# Side-chain swaps in an antibody Fv against a bacterial Mrr domain protein

The target was a bacterial type IV restriction endonuclease Mrr domain-containing protein: MSKHESWRTRQYWKEVGGLLIEEFYAVRRSDKNNTAGRHIDGVIVLGEKEQIAKSSVYDLQGKDIIVIQTKASRLGMYLMGQAFFSRELMKRFKPNSIRVVAICKQSDVEMEKLCAEHNIQVVVIPDK

The starting antibody Fv was: VH: QITLKESGPTLVKPTQTLTLTCTFSGFDGPPDLIIMSWIRQPPGKALEWLASILNEDYKFYNPSLKSRLTVTKDTSKNQVVLTMTNMDPVDTATYYCARLIKQAFAYWGQGTLVTVSS VL: DIQMTQSPSSLSTSVGDRVTITCRASQDIGYNLAWYQQKPGKAPKLLIYDADTLQSGVASRFSGSGSGTDFTFTISSLQPEDVATYFCQQQRADSATFGQGTKLEIK

Backbone model:
Amino acid sequence: MSKHESWRTRQYWKEVGGLLIEEFYAVRRSDKNNTAGRHIDGVIVLGEKEQIAKSSVYDLQGKDIIVIQTKASRLGMYLMGQAFFSRELMKRFKPNSIRVVAICKQSDVEMEKLCAEHNIQVVVIPDK
Amino acid sequence: QITLKESGPTLVKPTQTLTLTCTFSGFDGPPDLIIMSWIRQPPGKALEWLASILNEDYKFYNPSLKSRLTVTKDTSKNQVVLTMTNMDPVDTATYYCARLIKQAFAYWGQGTLVTVSS
Amino acid sequence: DIQMTQSPSSLSTSVGDRVTITCRASQDIGYNLAWYQQKPGKAPKLLIYDADTLQSGVASRFSGSGSGTDFTFTISSLQPEDVATYFCQQQRADSATFGQGTKLEIK
Repeated sequence: MSKHESWRTRQYWKEVGGLLIEEFYAVRRSDKNNTAGRHIDGVIVLGEKEQIAKSSVYDLQGKDIIVIQTKASRLGMYLMGQAFFSRELMKRFKPNSIRVVAICKQSDVEMEKLCAEHNIQVVVIPDK
Repeated sequence: QITLKESGPTLVKPTQTLTLTCTFSGFDGPPDLIIMSWIRQPPGKALEWLASILNEDYKFYNPSLKSRLTVTKDTSKNQVVLTMTNMDPVDTATYYCARLIKQAFAYWGQGTLVTVSS
Repeated sequence: DIQMTQSPSSLSTSVGDRVTITCRASQDIGYNLAWYQQKPGKAPKLLIYDADTLQSGVASRFSGSGSGTDFTFTISSLQPEDVATYFCQQQRADSATFGQGTKLEIK
């Protein structure tokens, strides 16, 4: 996650609170099982005290979580695809609820319609 | 710093629709990160949360009142609008707008008393 | 729907005394609990969030503790200006609920 993406993710987290896990390691790499490692840009765990952790192992079972994917660019299908499938990957941790947020620099009317149809919340954070 | 001010009618007749506007100013961050909420307090009674809004795709309502409530946000005007249908004398209360930060209501307007009577 | 039960409903005590107010949630809310002070005719003021984190600009005599379902708010040494109604609030699943309040008076 770039400096511009990390900054945007943290700006959102400052409003929401809870535990922010940056670069959450959702899928472990396994050459045996032909699996690449996958990190989620951010996972907020609600019900926890305000704090930041990176690449932490954390027990998400029964927690209300927010799954965050961030780009320092206009809302596009690449970000939307990451957000959509990040929800599916996070189900393996059996949280109580999952909310999905796509953070971008600039929105797009047609892409926002598709995000809404798939329950992906769009948050626009322009450059400083 | 953020300041919040409620505006709208102070007297409403039973069955009418109430429309309240919250104007907020003093932004120190992106307007799409500002979560605004409406909370009411009947005289001498507990606070009751009504609705919260970040944007049109992210808004939440008190389940017991959801069928009567609509919340909208216009970031170009720095306004959040609450509409509540079919007002009744039991809805007489002070109505507050508030900003939700870190899962708590950190900033509040002064409130506006809305009386519902014939 | 998460209900907040606050105790006691009213309290009368002396300046300098320690004040304790409790709040119980009907479900596990982790640390998602805030405490507010409200004086007559005024909007509520946030004192504590995340169960025990003091809001900026709030006097250190105010404190909170607890997690899960049982929470405590404390004023270490009551001051005359602390006469108010105090109440808790939870926020889980983007739905907020407030306690009924505790009216604090000075003898």

The site spanned helical stretches around E15 and E112, the G47–E50 loop, and strands carrying D64, R99 and Q121–I125. Binder residues carry H: (heavy) or L: (light), target residues have no prefix, and numbering is sequential along each chain. All structures and binding effects were calculated, not measured. Each round was built on and compared with the reference, the best design up to that point.

Round 1. The H:I35->V + H:D57->Y variant was predicted to associate with the target more readily than the start and became the reference. In CDR-H2, H:D57 had held a negative charge near E112, whereas tyrosine lay against E112 and A116. Position H:35 made no lasting contact either way, and H:N55 lost its hydrogen bond to the V122 backbone. Relief of repulsion plausibly helped, although neither swap was tested alone.

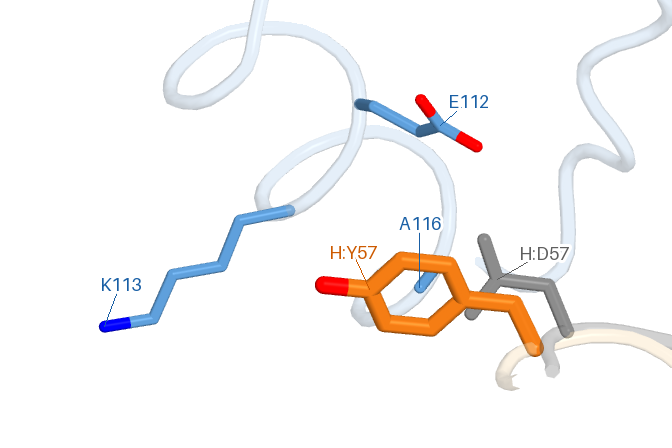
H:D57->Y beside E112, K113 and A116, with the old side chain gray, the new one orange and target residues blue. Dashes in these pictures mark polar contacts in a single prediction; the description keeps to bonds found in a majority of the models.

Round 2. The prediction for H:L33->M + H:Y58->E was, in short, much worse. Methionine kept the CDR-H1 leucine's contacts with Q11, Y12, E15 and I125 and added V123. Glutamate stayed against Q121 but replaced tyrosine's hydrogen bond and packing at R99 with a salt bridge, while H:D32 stopped resting on V124. Lost aromatic surface or methionine's flexibility may have been responsible.

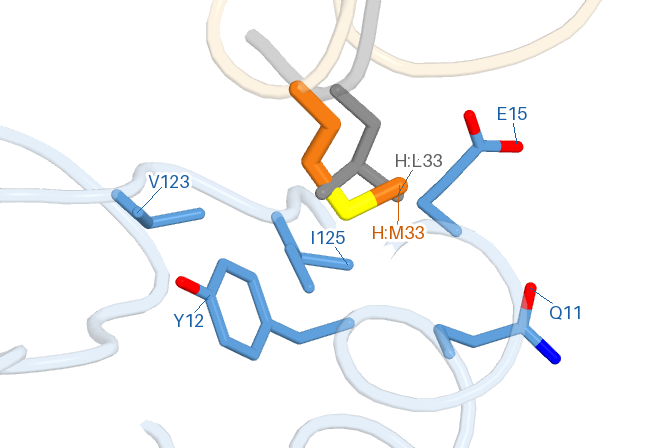
H:L33->M among Q11, Y12, E15, V123 and I125.

Round 3. For mutant L:R92->N, predicted binding was diminished. The CDR-L3 arginine had formed a salt bridge with D64 and a hydrogen bond to the G62 backbone. Asparagine, shorter and uncharged, kept neither, and the L:D94 salt bridge to R99 also disappeared.

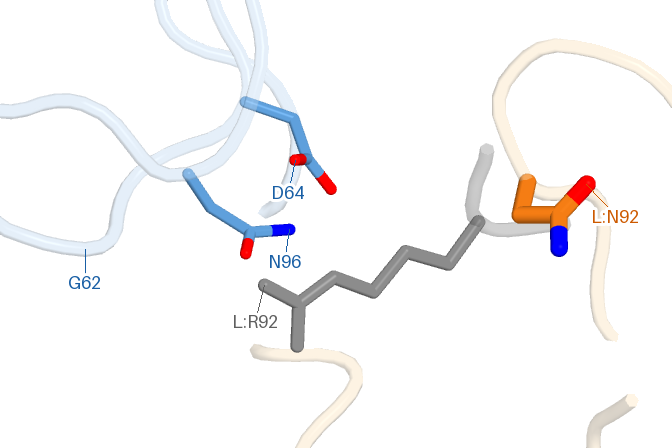
L:R92->N beside G62, D64 and N96.

Round 4. Under L:I29->T, computed binding was essentially unaffected, and the reference stood. Both residues only grazed G47 from CDR-L1. L:R92 lost its bond to G62 at no evident cost.

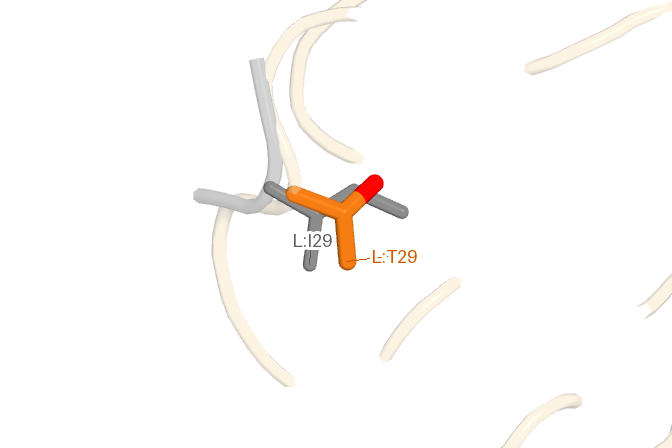
L:I29->T, with no target residue near enough to draw.

Round 5. Under H:K102->Y + H:Q103->L, predicted affinity fell sharply. In CDR-H3, the lysine had paired with E50 and hydrogen-bonded to the backbones of K14 and E15, while the glutamine bonded to that of V16. The variant could not be placed reliably on the target, leaving its contacts and each swap's share unknown.

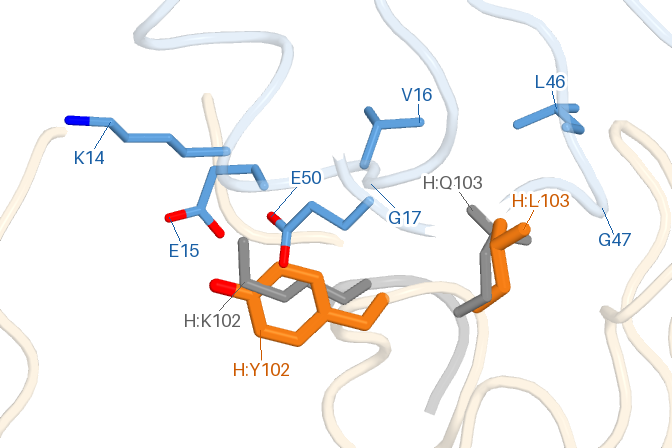
H:K102->Y + H:Q103->L near K14–G17, L46, G47 and E50.

Round 6. Following H:L100->N + H:Q103->V, the binder was expected to hold the target less tightly. Asparagine gave up a marginal contact with E15, and valine, lacking a polar side chain, merely brushed V16 where glutamine had hydrogen-bonded. H:K102 gained packing against K14 and V16 but lost its bond to K14. The loss of these CDR-H3 hydrogen bonds was a plausible cause.

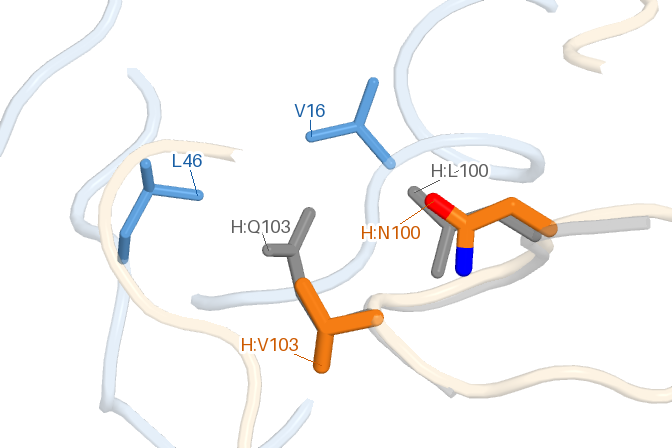
H:L100->N + H:Q103->V near V16 and L46.

Round 7. The L:Y31->V + L:D52->S variant was predicted to associate about as readily as the reference and was not kept. Valine retained the packing on E48 and K49 and the main-chain bond to G47, which needs no aromatic ring. In CDR-L2, hydrogen bonds from L:S52 and L:T53 replaced the salt bridge to K49, perhaps compensating for it.

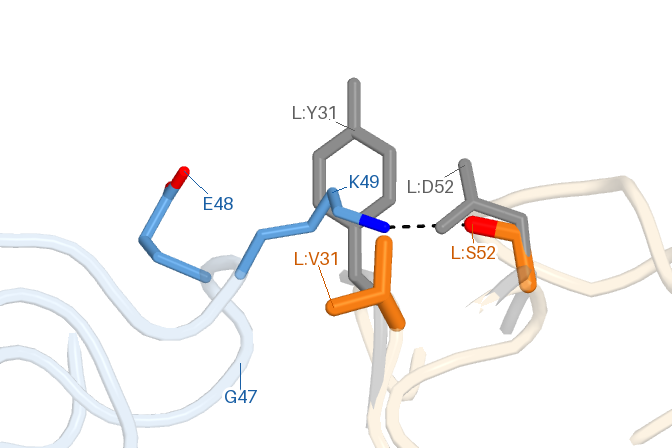
L:Y31->V + L:D52->S beside G47, E48 and K49.

Round 8. In a word, the prediction for L:S95->I was better, and the swap joined the reference. Neither residue at this CDR-L3 position held a stable contact with the target, and L:R92 lost its packing against D64 while keeping the salt bridge. The contacts did not explain the gain.

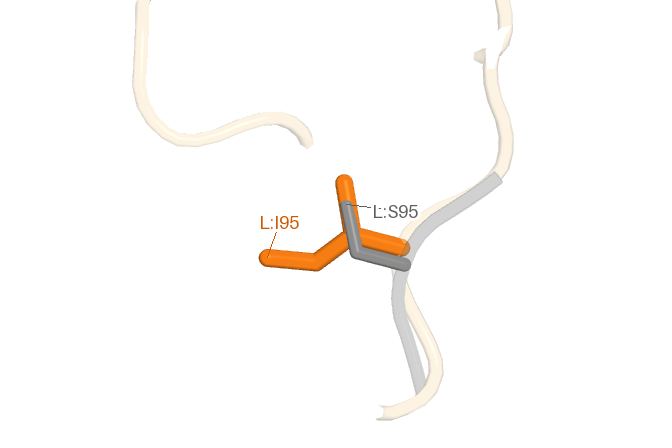
L:S95->I, with no target residue within drawing range.

Round 9. For mutant H:L54->E, modelled binding was preserved, and the reference was unchanged. Glutamate turned a glancing CDR-H2 contact with Q121 into a hydrogen bond, while H:K102 came away from G17. The cost of stripping water from a carboxylate may have offset the new bond.

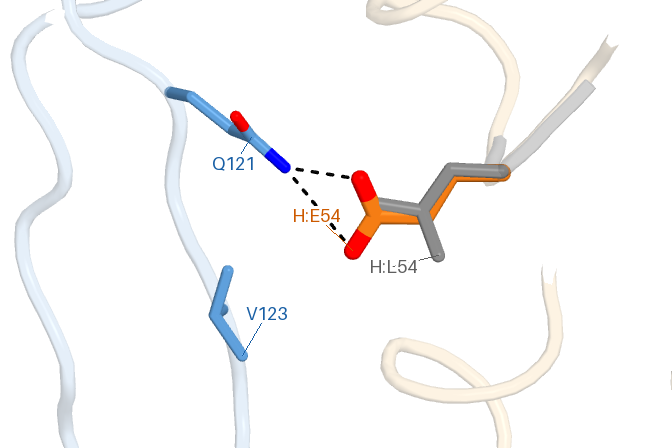
H:L54->E beside Q121 and V123.

Round 10. Under H:L33->Q + L:R92->N, computed binding was far worse, and no dependable bound arrangement emerged. The swaps removed both the leucine seated against Q11, Y12, E15 and I125 and the arginine paired with D64. Because L:R92->N alone had cost less on an earlier reference, a polar amide in the leucine's partly nonpolar site probably added to the damage.

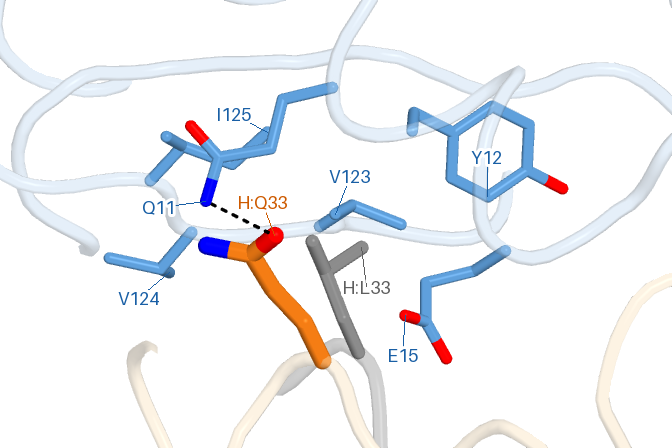
H:L33->Q among Q11, Y12, E15 and V123–I125.

Round 11. Under H:D32->L, predicted affinity held steady, and the swap was set aside. The CDR-H1 aspartate had hydrogen-bonded to the V124 backbone, whereas leucine leaned on that residue and H:P30 lost contact with I125. The gains and losses appeared to balance.

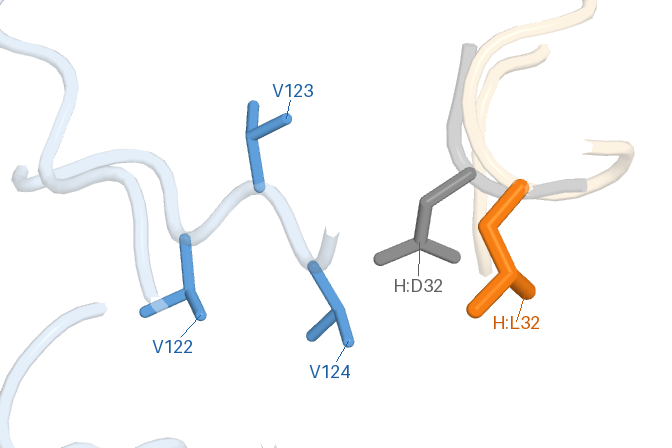
H:D32->L alongside V122, V123 and V124.

Round 12. Following L:R92->T, the Fv was expected to bind less tightly. Threonine scarcely reached D64 and could not replace the salt bridge. Together with round 3, this suggested that D64 favored a long, positively charged partner.

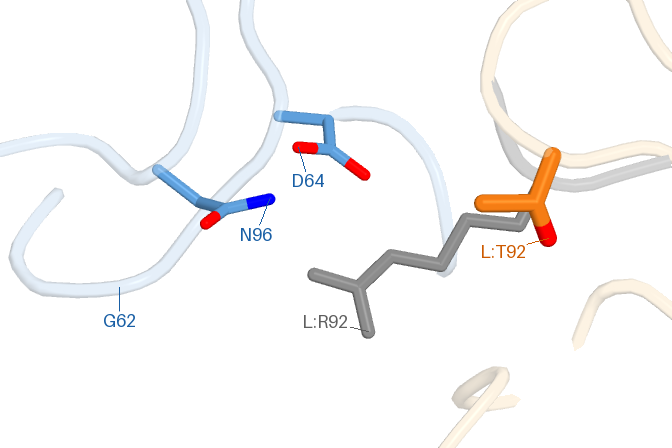
L:R92->T beside G62, D64 and N96.

Round 13. The L:D50->H variant was predicted to associate less readily than the reference. The CDR-L2 aspartate had hydrogen-bonded to the backbone of target E50 despite their like charges. Histidine only skimmed G17, G18 and E50, and H:K102 lost its bond to K14. These losses apparently outweighed the relief of repulsion and a new bond from H:Y58 to Q121.

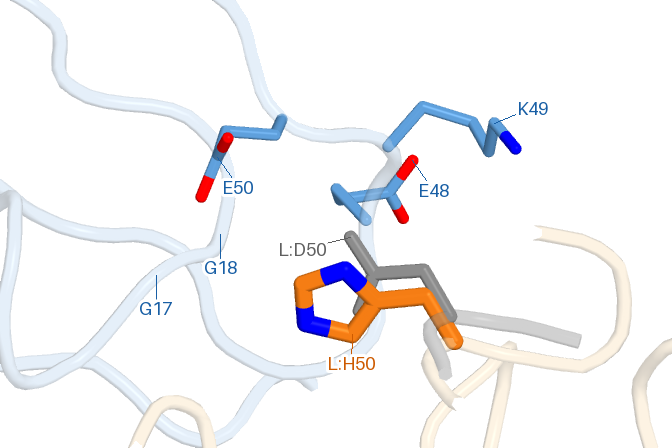
L:D50->H near G17, G18 and E48–E50.

Round 14. Put briefly, the prediction for H:K102->Y was far worse. This swap alone left the complex without a reliable model, so it could have accounted for round 5. A bulky, neutral ring presumably could not stand in for a flexible lysine that linked the K14–G17 stretch to the charge of E50.

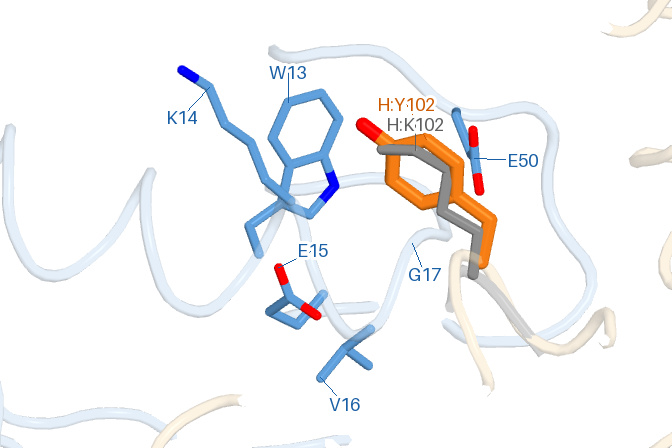
H:K102->Y beside W13–G17 and E50.

Round 15. For mutant H:L54->P, predicted binding was enhanced, and it became the reference. Proline, like leucine, hardly met Q121, but neighboring H:N55 gained hydrogen bonds to E112 and the V122 backbone. Meanwhile H:D32 came near the like charge of E112, H:Y57 left A116, and H:K102 lost packing on G17 and E50. Proline's restricted backbone may have shaped CDR-H2 in a way that leucine and glutamate did not.

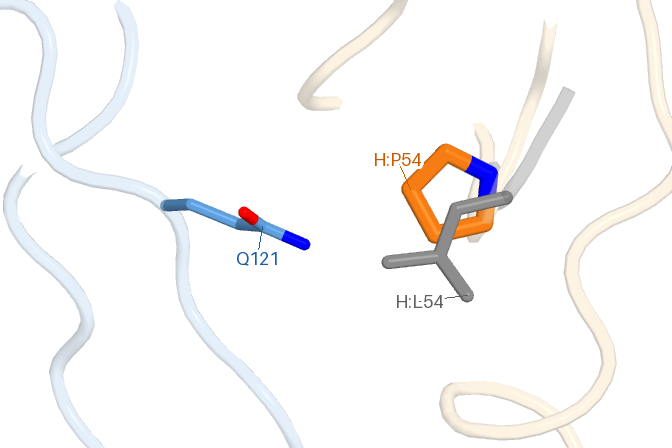
H:L54->P beside Q121.

Round 16. Under L:N32->M, computed binding was about the same, and the swap was not retained. Methionine extended this CDR-L1 contact from G47 to include L46, and L:D50 no longer sat close to the charge of E50. Neither change brought an evident benefit.

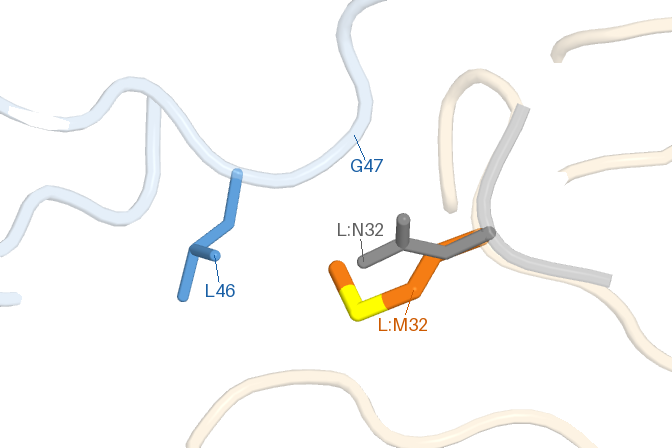
L:N32->M beside L46 and G47.

Round 17. Under L:D50->Y, predicted affinity stayed level, and the reference stood. Aspartate had made a backbone hydrogen bond with K49 while lying near the like charge of E50. Tyrosine rested against E50 and hydrogen-bonded to it and to the G18 backbone, although L:Y31 lost contact with E48 and L:R92 its bond to G62. The replacement bonds may explain why tyrosine was tolerated where histidine was not.

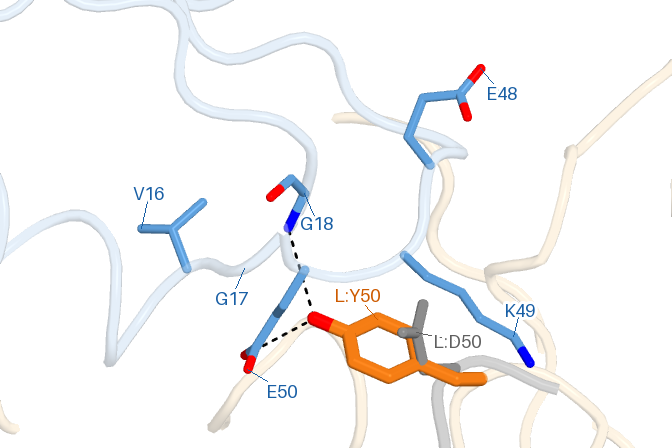
L:D50->Y near V16–G18 and E48–E50.

The best design came from round 15, carried H:I35->V + H:L54->P + H:D57->Y + L:S95->I, and was predicted to bind far better than the start: VH: QITLKESGPTLVKPTQTLTLTCTFSGFDGPPDLIVMSWIRQPPGKALEWLASIPNEYYKFYNPSLKSRLTVTKDTSKNQVVLTMTNMDPVDTATYYCARLIKQAFAYWGQGTLVTVSS VL: DIQMTQSPSSLSTSVGDRVTITCRASQDIGYNLAWYQQKPGKAPKLLIYDADTLQSGVASRFSGSGSGTDFTFTISSLQPEDVATYFCQQQRADIATFGQGTKLEIK

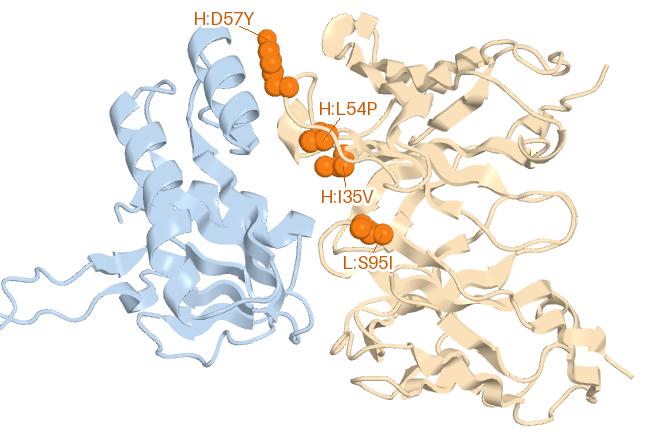
The final complex, with the target pale blue, the binder pale orange and side chains that differ from the start as orange spheres.

Overall, the predictions favored long, positive side chains facing the target's acidic residues: lysine at H:102 for E50 and arginine at L:92 for D64. Evidence from paired swaps also supported leucine at H:33 against Y12 and I125, tyrosine at H:58 against R99 and Q121, and glutamine at H:103 for the V16 backbone. The preferred CDR-H2 had proline at H:54 and, as tested alongside H:V35, tyrosine in place of the acid at H:57 facing E112. Isoleucine at L:95 helped without a steady contact.

Position L:50 appeared to need a residue that hydrogen-bonded to the K49–E50 loop, such as aspartate or tyrosine, while H:32, L:29, L:31, L:32 and L:52 tolerated the swaps tried. The predictions argued against tyrosine at H:102, short neutral residues at L:92, histidine at L:50 and, less certainly, a polar residue at H:33.